# Nanobody design against the toxin RelE

An isoleucine on a β-strand of RelE, the toxin of a bacterial addiction module, lay at the center of this site, where a binder could reach both its backbone and its side chain.

Target sequence: MKYEIIITEPFGRKLKKLRKKYPNIKNDLSELLSDMESSGVSGVPIPGLYNKVFKIRAASSDMKRGKSGGYRVVCYADDKNCDIYLLTLYAKTKNENIPVRDIQAVLKELGLNIPDD

Starting nanobody (VHH): QVQLVESGGGSVQAGGSLRLSCAASGNTLSYYAVGWFRQAPGKEREGVAALISLFDDPYYADSVKGRFTVSLDNAKNTVYLQMNSLKPEDTALYYCAAVRDFRLGSSLAEEAYDYWGQGTQVTVSA

Backbone model:
Amino acid sequence: MKYEIIITEPFGRKLKKLRKKYPNIKNDLSELLSDMESSGVSGVPIPGLYNKVFKIRAASSDMKRGKSGGYRVVCYADDKNCDIYLLTLYAKTKNENIPVRDIQAVLKELGLNIPDD
Amino acid sequence: QVQLVESGGGSVQAGGSLRLSCAASGNTLSYYAVGWFRQAPGKEREGVAALISLFDDPYYADSVKGRFTVSLDNAKNTVYLQMNSLKPEDTALYYCAAVRDFRLGSSLAEEAYDYWGQGTQVTVSA
Repeated sequence: MKYEIIITEPFGRKLKKLRKKYPNIKNDLSELLSDMESSGVSGVPIPGLYNKVFKIRAASSDMKRGKSGGYRVVCYADDKNCDIYLLTLYAKTKNENIPVRDIQAVLKELGLNIPDD
Repeated sequence: QVQLVESGGGSVQAGGSLRLSCAASGNTLSYYAVGWFRQAPGKEREGVAALISLFDDPYYADSVKGRFTVSLDNAKNTVYLQMNSLKPEDTALYYCAAVRDFRLGSSLAEEAYDYWGQGTQVTVSA
């Protein structure tokens, strides 16, 4: 099954910032994007978002081994249309979780539906 | 909301070069995918070149690979198409197009693009 990867503007803003510090980030993400295109999302569902939003790890060639957590890609899976929206991206340099409200704000900006609770 | 205006078209002899410009207003192209399309008389509009600005990834139709180069000048908010070694079959009306939420596998498909310019004519004589 083939999925279409959608590079959203919010994701693009984060990528542009990170590329200044981590110049190989595009190459580091390329395998992940290829895998998602061919197989869909294999990441961890983010609680409270009805199995629509996932966090996926990507290794970083620019971060030092052993101290680096790489990157985290947050995406929205529209399995009905076989679309994967890349929502945001961050460097994992501490044990932090992205707040659900920040993801919800991005989804609202993009007009993507999440069932209300 | 981005508005696109092409310029730089004209007449040139085969083997010559032209540089097309697509100036954008209303928003920055640095978060967009930008494409160049062309339509010859009596033919369907076809994708020629595209640039995913965030990745600096160019894509080209086979018919123009090695001859055309797409690039973005962020400071001028302008995308360029450098056309070298022009052939009579490159004669067409050339359009600039852009989209914010880019569909990665559809870079040369016109249905992937939301914003379009009016076109600039390129004529290549034998």

Numbering is sequential along each chain, with no antibody scheme applied. Residues belong to the binder unless marked as RelE's or the target's. Structures and effects on binding were all computed from a model of the interface, not measured.

That isoleucine was RelE I7. In the starting design, CDR3 residues F102 and L104 formed backbone hydrogen bonds with RelE I7 and I5, while R100 and R103 reached nearby acidic side chains. CDR1 and CDR2 lay against the helical part of the site. Each variant was made from the parent, the best design up to that point.

## 1. Y31L+S53G+D57Y+R100I

Placed in the starting design, Y31L+S53G+D57Y+R100I seemed inconsequential for predicted binding, and the parent stayed. L31 kept the tyrosine's packing on RelE G12, R13 and K16 but not E9, and G53 only grazed RelE R19. Y57 and I100 gave up salt bridges to RelE K26 and E9. Compensation may explain the tie: D56 took over the lysine, I100 packed on the glutamate, and F55 and F102 gained hydrophobic contacts.

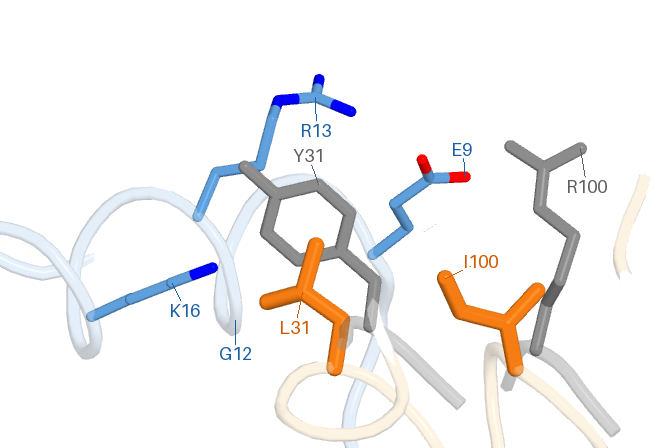
Y31L and R100I near RelE E9, G12, R13 and K16, with old side chains in gray, new ones in orange and target residues in blue. Here and below, any dashes link polar atoms that lie close in one sampled model; the discussion ignores those that don't recur across predictions.

## 2. L54I+R100K+D101N+A112R

The prediction was that L54I+R100K+D101N+A112R greatly strengthened binding, and this became the parent. In CDR2, I54 extended its packing from RelE G12 to L15 and K16. In CDR3, K100 kept the salt bridge to RelE E9, and N101 kept the hydrogen bond to that residue's backbone. R112 formed a new salt bridge with RelE E4, which lost its hydrogen bond to S106. Better helix packing and a more positive loop beside acidic target residues could both have helped, but no mutation was isolated.

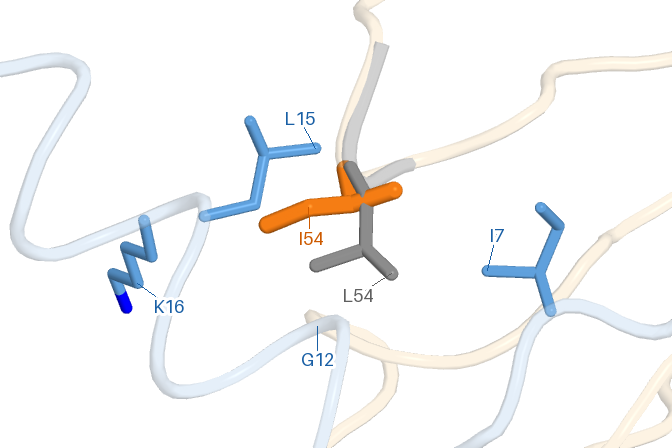
L54I with RelE I7, G12, L15 and K16.

## 3. Y31E+F102T

Y31E+F102T came out as likely to bind far more loosely than the parent. E31 formed a salt bridge with RelE K16 but lost the ring's packing on the target's E9, G12 and R13. T102 held the backbone hydrogen bond to RelE I7 without packing on it. The new charge pair apparently could not make up for the lost nonpolar contact.

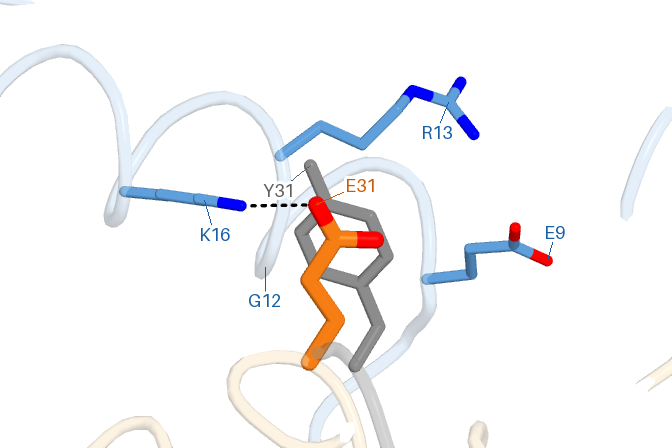
Y31E with RelE E9, G12, R13 and K16.

## 4. S30F+Y31L

With the parent as the baseline, S30F+Y31L sharply lowered predicted affinity. No reliable pose emerged, so the new contacts were unknown. S30 had sat just within reach of RelE K16, with Y31 against the same helix. Since L31 had been tolerated in variant 1, the bulky F30 was the likelier culprit, though the backgrounds differed.

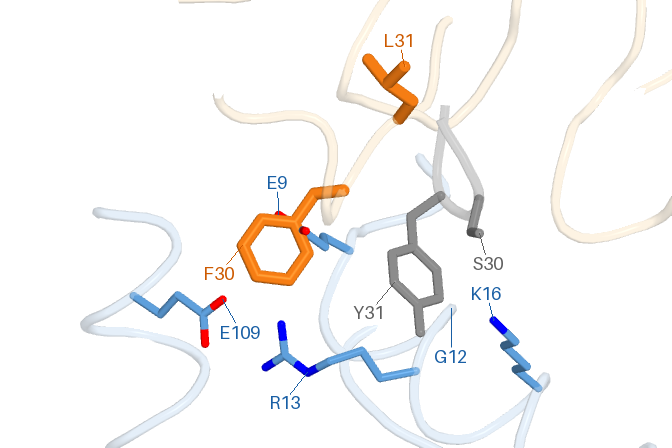
S30F and Y31L laid onto the parent's pose, with RelE E9, G12, R13, K16 and E109.

## 5. S30W+N101R

In the parent, S30W+N101R appeared highly unfavorable to modelled binding. W30 packed on RelE K16 and R19 and hydrogen-bonded to the target's G12 backbone, while R101 left RelE E9 for salt bridges with E4 and D83. The pose shifted, and the F102 backbone paired with RelE I5 instead of I7. The new contacts thus seemed to come at the cost of the original strand register.

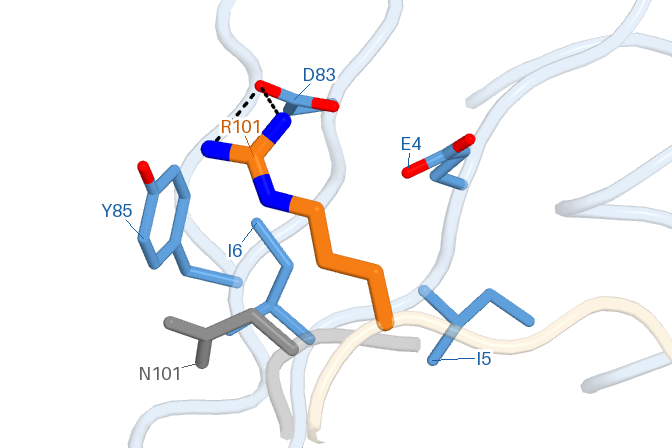
N101R with RelE E4, I5, I6, D83 and Y85, the old binder laid onto the new pose.

## 6. F55W+F102L

The computed verdict was that F55W+F102L greatly weakened binding. In CDR2, W55 kept the packing on RelE I7, L15 and K26, reached the target's L33 and added a backbone hydrogen bond to its K26. L102 kept its backbone bond but stopped packing on RelE I7. Either that loss or a poor fit of the larger indole could have been responsible.

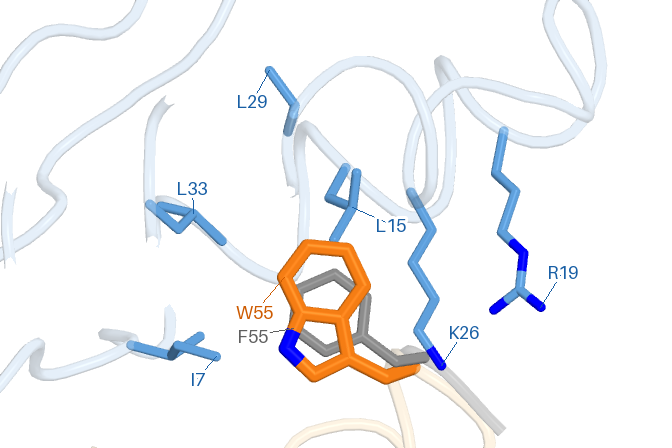
F55W with RelE I7, L15, R19, K26, L29 and L33.

## 7. Y31V+R103S

Y31V+R103S was predicted to give a much looser binder than the parent. The short V31 packed only on RelE E9, leaving the target's G12, R13 and K16. S103 hydrogen-bonded to RelE E4 but lost the arginine's salt bridges to E4 and D83 and its packing on I6 of the target. Both side chains were probably too short for their roles.

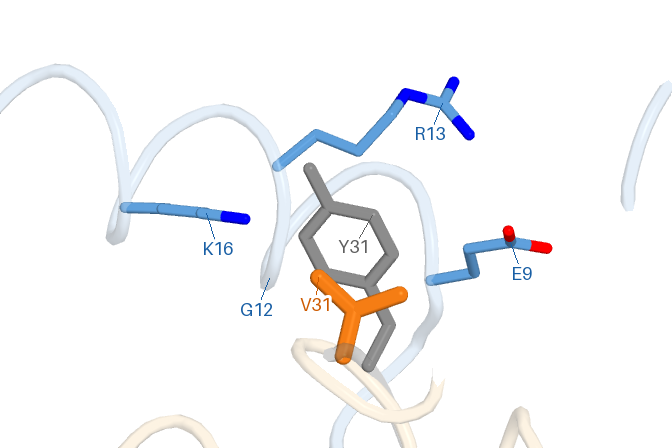
Y31V with RelE E9, G12, R13 and K16.

## 8. K100I+F102T+R103S+R112K

Relative to the parent, K100I+F102T+R103S+R112K cut expected affinity steeply, and the model could not place the binder with confidence. The mutations removed the charges that had paired with RelE E9 and D83 and the ring that had covered RelE I7. Opposite RelE E4, only K112 remained positive, so CDR3 plausibly lost too much at once.

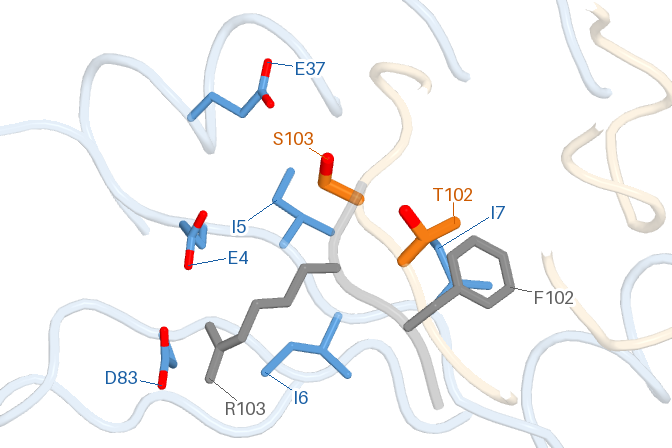
F102T and R103S laid onto the parent's pose, with RelE E4, I5, I6, I7, E37 and D83.

## 9. Y31W+F55I

Y31W+F55I looked very unfavorable to predicted binding and left the pose uncertain. W31 put a larger ring where tyrosine had lain over RelE G12, and I55 removed the ring that had packed on RelE I7, L15 and K26. Crowding at the first position or underfilling at the second was possible.

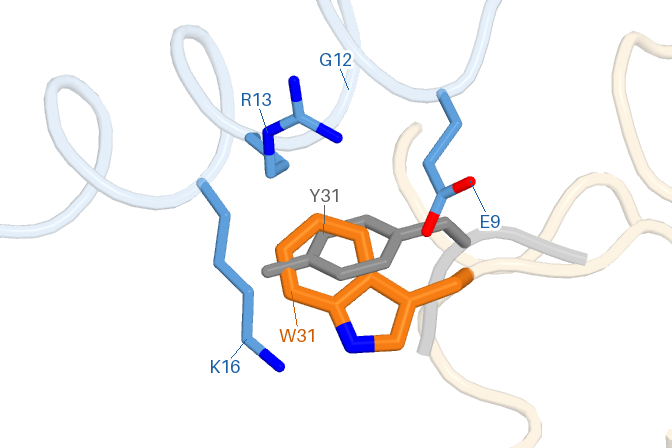
Y31W with RelE E9, G12, R13 and K16.

## 10. I54Y+F55E+R103Y+R112S

The model suggested that I54Y+F55E+R103Y+R112S weakened binding severely, and it gave no dependable pose. Y54 added bulk where isoleucine had met the helix, and E55 put a charge at a position that had faced RelE I7 and L15. Y103 and S112 could not form the arginines' salt bridges to RelE E4. Any of these might have been costly.

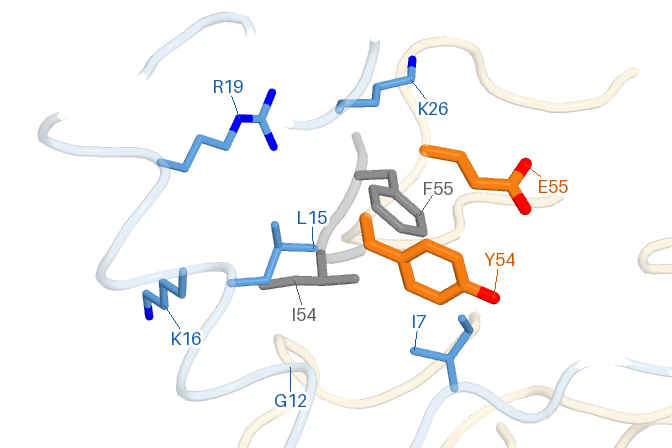
I54Y and F55E laid onto the parent's pose, with RelE I7, G12, L15, K16, R19 and K26.

## 11. Y31A+F55Y+F102L+R112L

Y31A+F55Y+F102L+R112L was expected to bind far less tightly than the parent and had no trustworthy pose. A31 and L102 removed rings that had packed on the target's helix and strand, Y55 added a hydroxyl near nonpolar surface, and L112 removed a partner of RelE E4. Their separate effects could not be told apart.

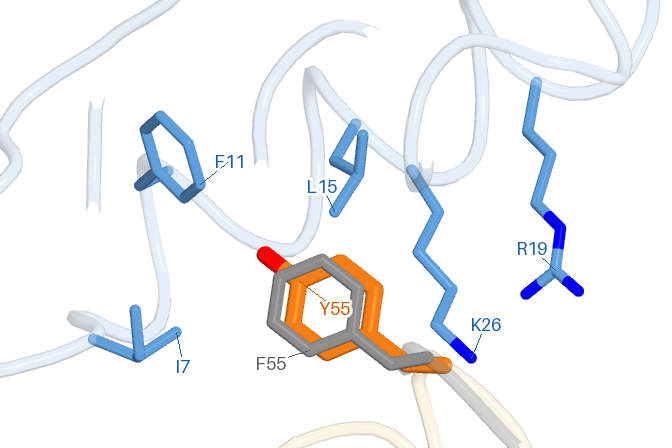
F55Y laid onto the parent's pose, with RelE I7, F11, L15, R19 and K26.

## 12. F55W+N101L+F102L+R103K

Against the parent, F55W+N101L+F102L+R103K lowered modelled affinity by a wide margin, with no convincing placement. It repeated the pair from variant 6, which may have been enough. It also replaced the polar residue bonded to the RelE E9 backbone and the arginine bridging RelE E4 and D83, so it said little about lysine alone at 103.

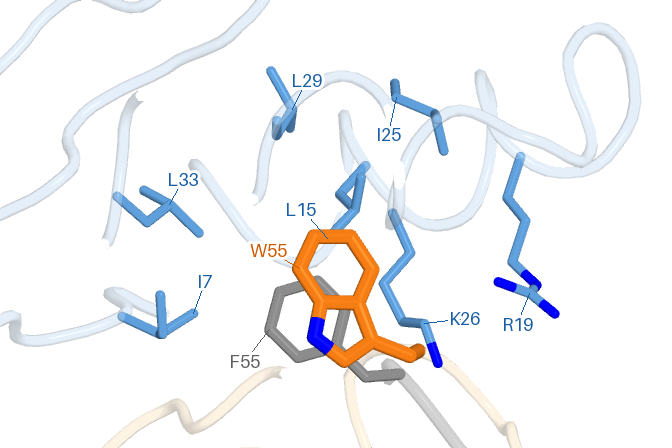
F55W with RelE I7, L15, R19, I25, K26, L29 and L33.

## 13. Y31L+A33L

Placed in the parent, Y31L+A33L seemed favorable to predicted binding, and both mutations were carried forward. L31 packed on RelE E9, G12 and R13 but released K16, to which the binder's S30 now hydrogen-bonded. That bond had also appeared in variants 3 and 7, so it was no guarantee of improvement. L33 made no steady target contact and may have supported the loops from within, but the contacts did not settle the cause.

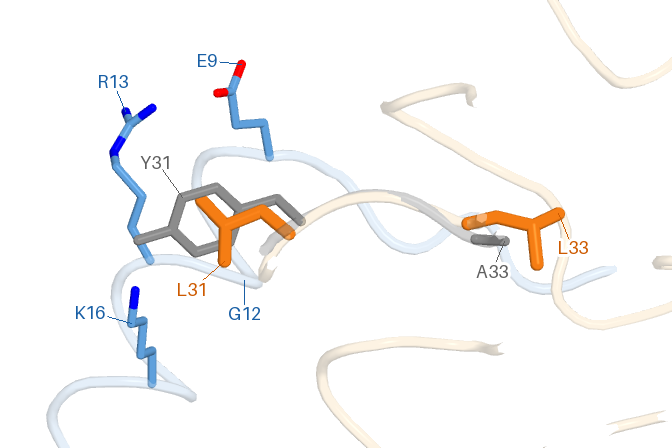
Y31L and A33L with RelE E9, G12, R13 and K16.

## 14. P58T+S107V

The prediction was that P58T+S107V strengthened binding, making this the new parent. Neither position, in CDR2 and CDR3 respectively, had a steady target contact before or after. Nearby, D56 gained a salt bridge with RelE R19. Replacing the proline may have let CDR2 adjust, though a contribution from V107 could not be excluded.

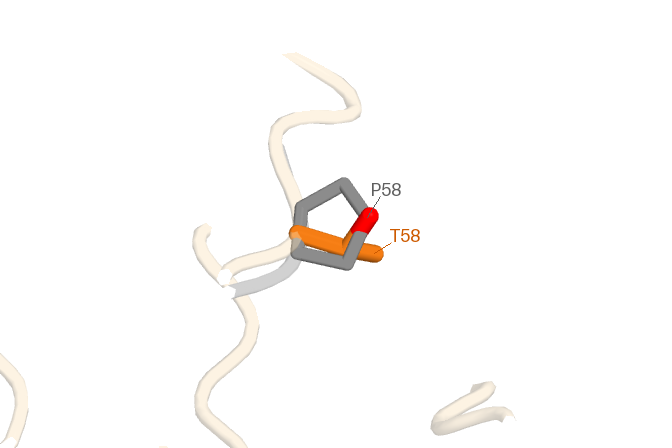
P58T, with no target residue close enough to be drawn.

## 15. D56L+R103T

D56L+R103T came out as likely looser than the parent in the model. L56 lost the salt bridge to RelE R19 and found no other steady contact. T103 still packed on RelE E4 and I6 but had no charge to offer the target's E4 and D83, and F55 slipped off RelE I7. Packing evidently did not replace the charge pairs.

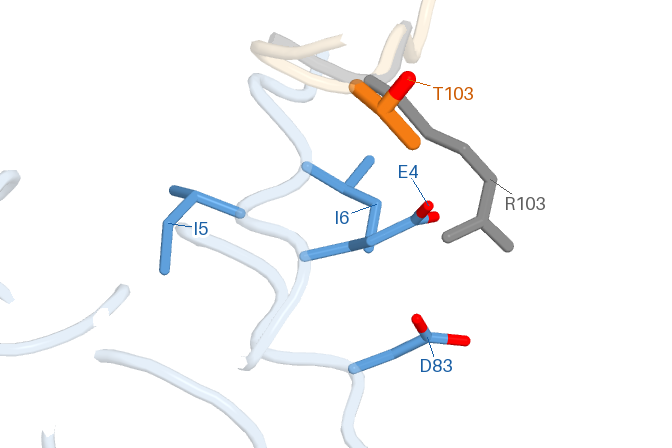
R103T with RelE E4, I5, I6 and D83.

## 16. I54W+R103G

Taking the parent as the baseline, I54W+R103G greatly reduced predicted affinity. W54 kept its contacts with RelE L15 and R19 and spread onto the target's I7 and G12, while F55 lost RelE I7. G103 merely brushed the strand, without the arginine's salt bridges. Losing the arginine was one likely cost, and crowding of F55 was possible, though F55 had also lost that contact in variant 15.

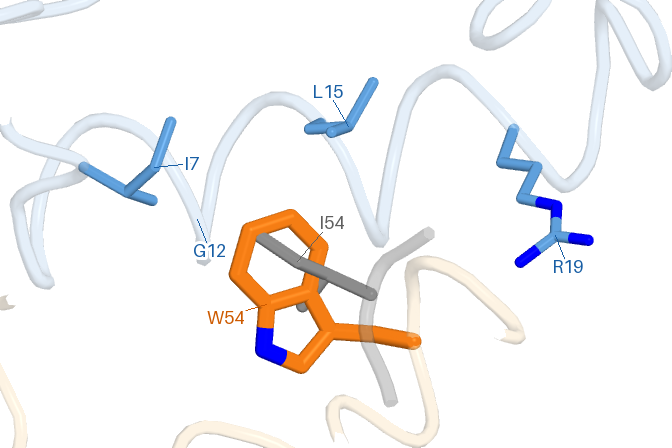
I54W with RelE I7, G12, L15 and R19.

## 17. I54V+L104P

I54V+L104P appeared strongly unfavorable to computed binding, and no pose could be trusted. L104 had packed on RelE I5 and I7 and paired with the target's I5 backbone. Proline has no amide hydrogen and fits poorly in a strand, making it the stronger suspect, although the smaller V54 may also have lost contact with RelE L15.

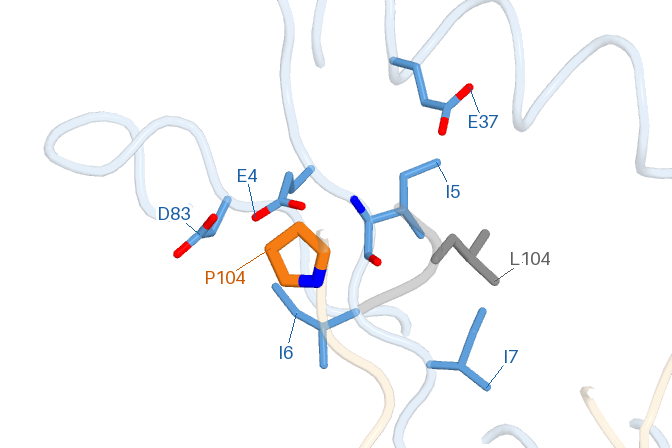
L104P laid onto the parent's pose, with RelE E4, I5, I6, I7, E37 and D83.

## 18. Y32L+F55L+D57T+F102P

The model's call was that Y32L+F55L+D57T+F102P weakened binding greatly. L32 came only into glancing contact with the target. L55 traded RelE I7, L15 and K26 for L33, and the salt bridges from positions 57 and 100 to RelE K26 and E9 disappeared. P102 kept both its backbone bond and its packing on RelE I7, so the losses elsewhere were the more visible explanation.

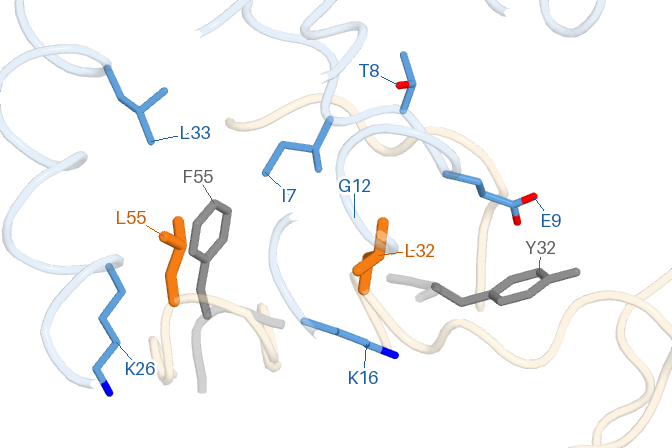
F55L and Y32L with RelE I7, T8, E9, G12, K16, K26 and L33.

## The best design and what RelE favored

Variant 14 was the best overall, with a confidently modelled interface and far better predicted binding than the start. It carried Y31L+A33L+L54I+P58T+R100K+D101N+S107V+A112R.

Final sequence: QVQLVESGGGSVQAGGSLRLSCAASGNTLSLYLVGWFRQAPGKEREGVAALISIFDDTYYADSVKGRFTVSLDNAKNTVYLQMNSLKPEDTALYYCAAVKNFRLGSVLAEERYDYWGQGTQVTVSA

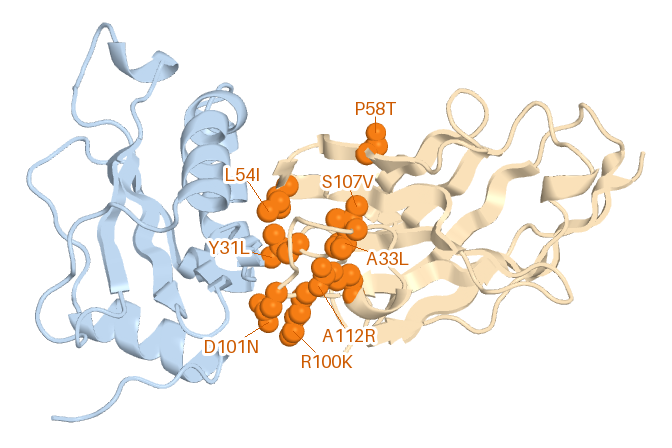
The final complex, with RelE in pale blue, the binder in pale orange and side chains that differ from the start as orange spheres.

Because mutations always came in groups, the preferences at single positions were inferences. The predictions favored a CDR3 paired with the target's strand, with F102 and L104 supplying backbone bonds and hydrophobic cover for RelE I7 and I5. Around it they favored positive side chains: K100 for RelE E9, R103 for RelE E4 and D83, and R112 for RelE E4. A small, neutral polar residue at 101 suited the RelE E9 backbone.

On the helical side, the predictions favored serine at 30, leucine at 31 over RelE G12, isoleucine at 54 against RelE L15, and phenylalanine at 55 across RelE I7, L15 and K26. Aspartates at 56 and 57 matched RelE R19 and K26.

They disfavored combinations that put large aromatics at 30 or 54, placed proline at 104, or replaced F55, F102 or R103, even when new contacts appeared.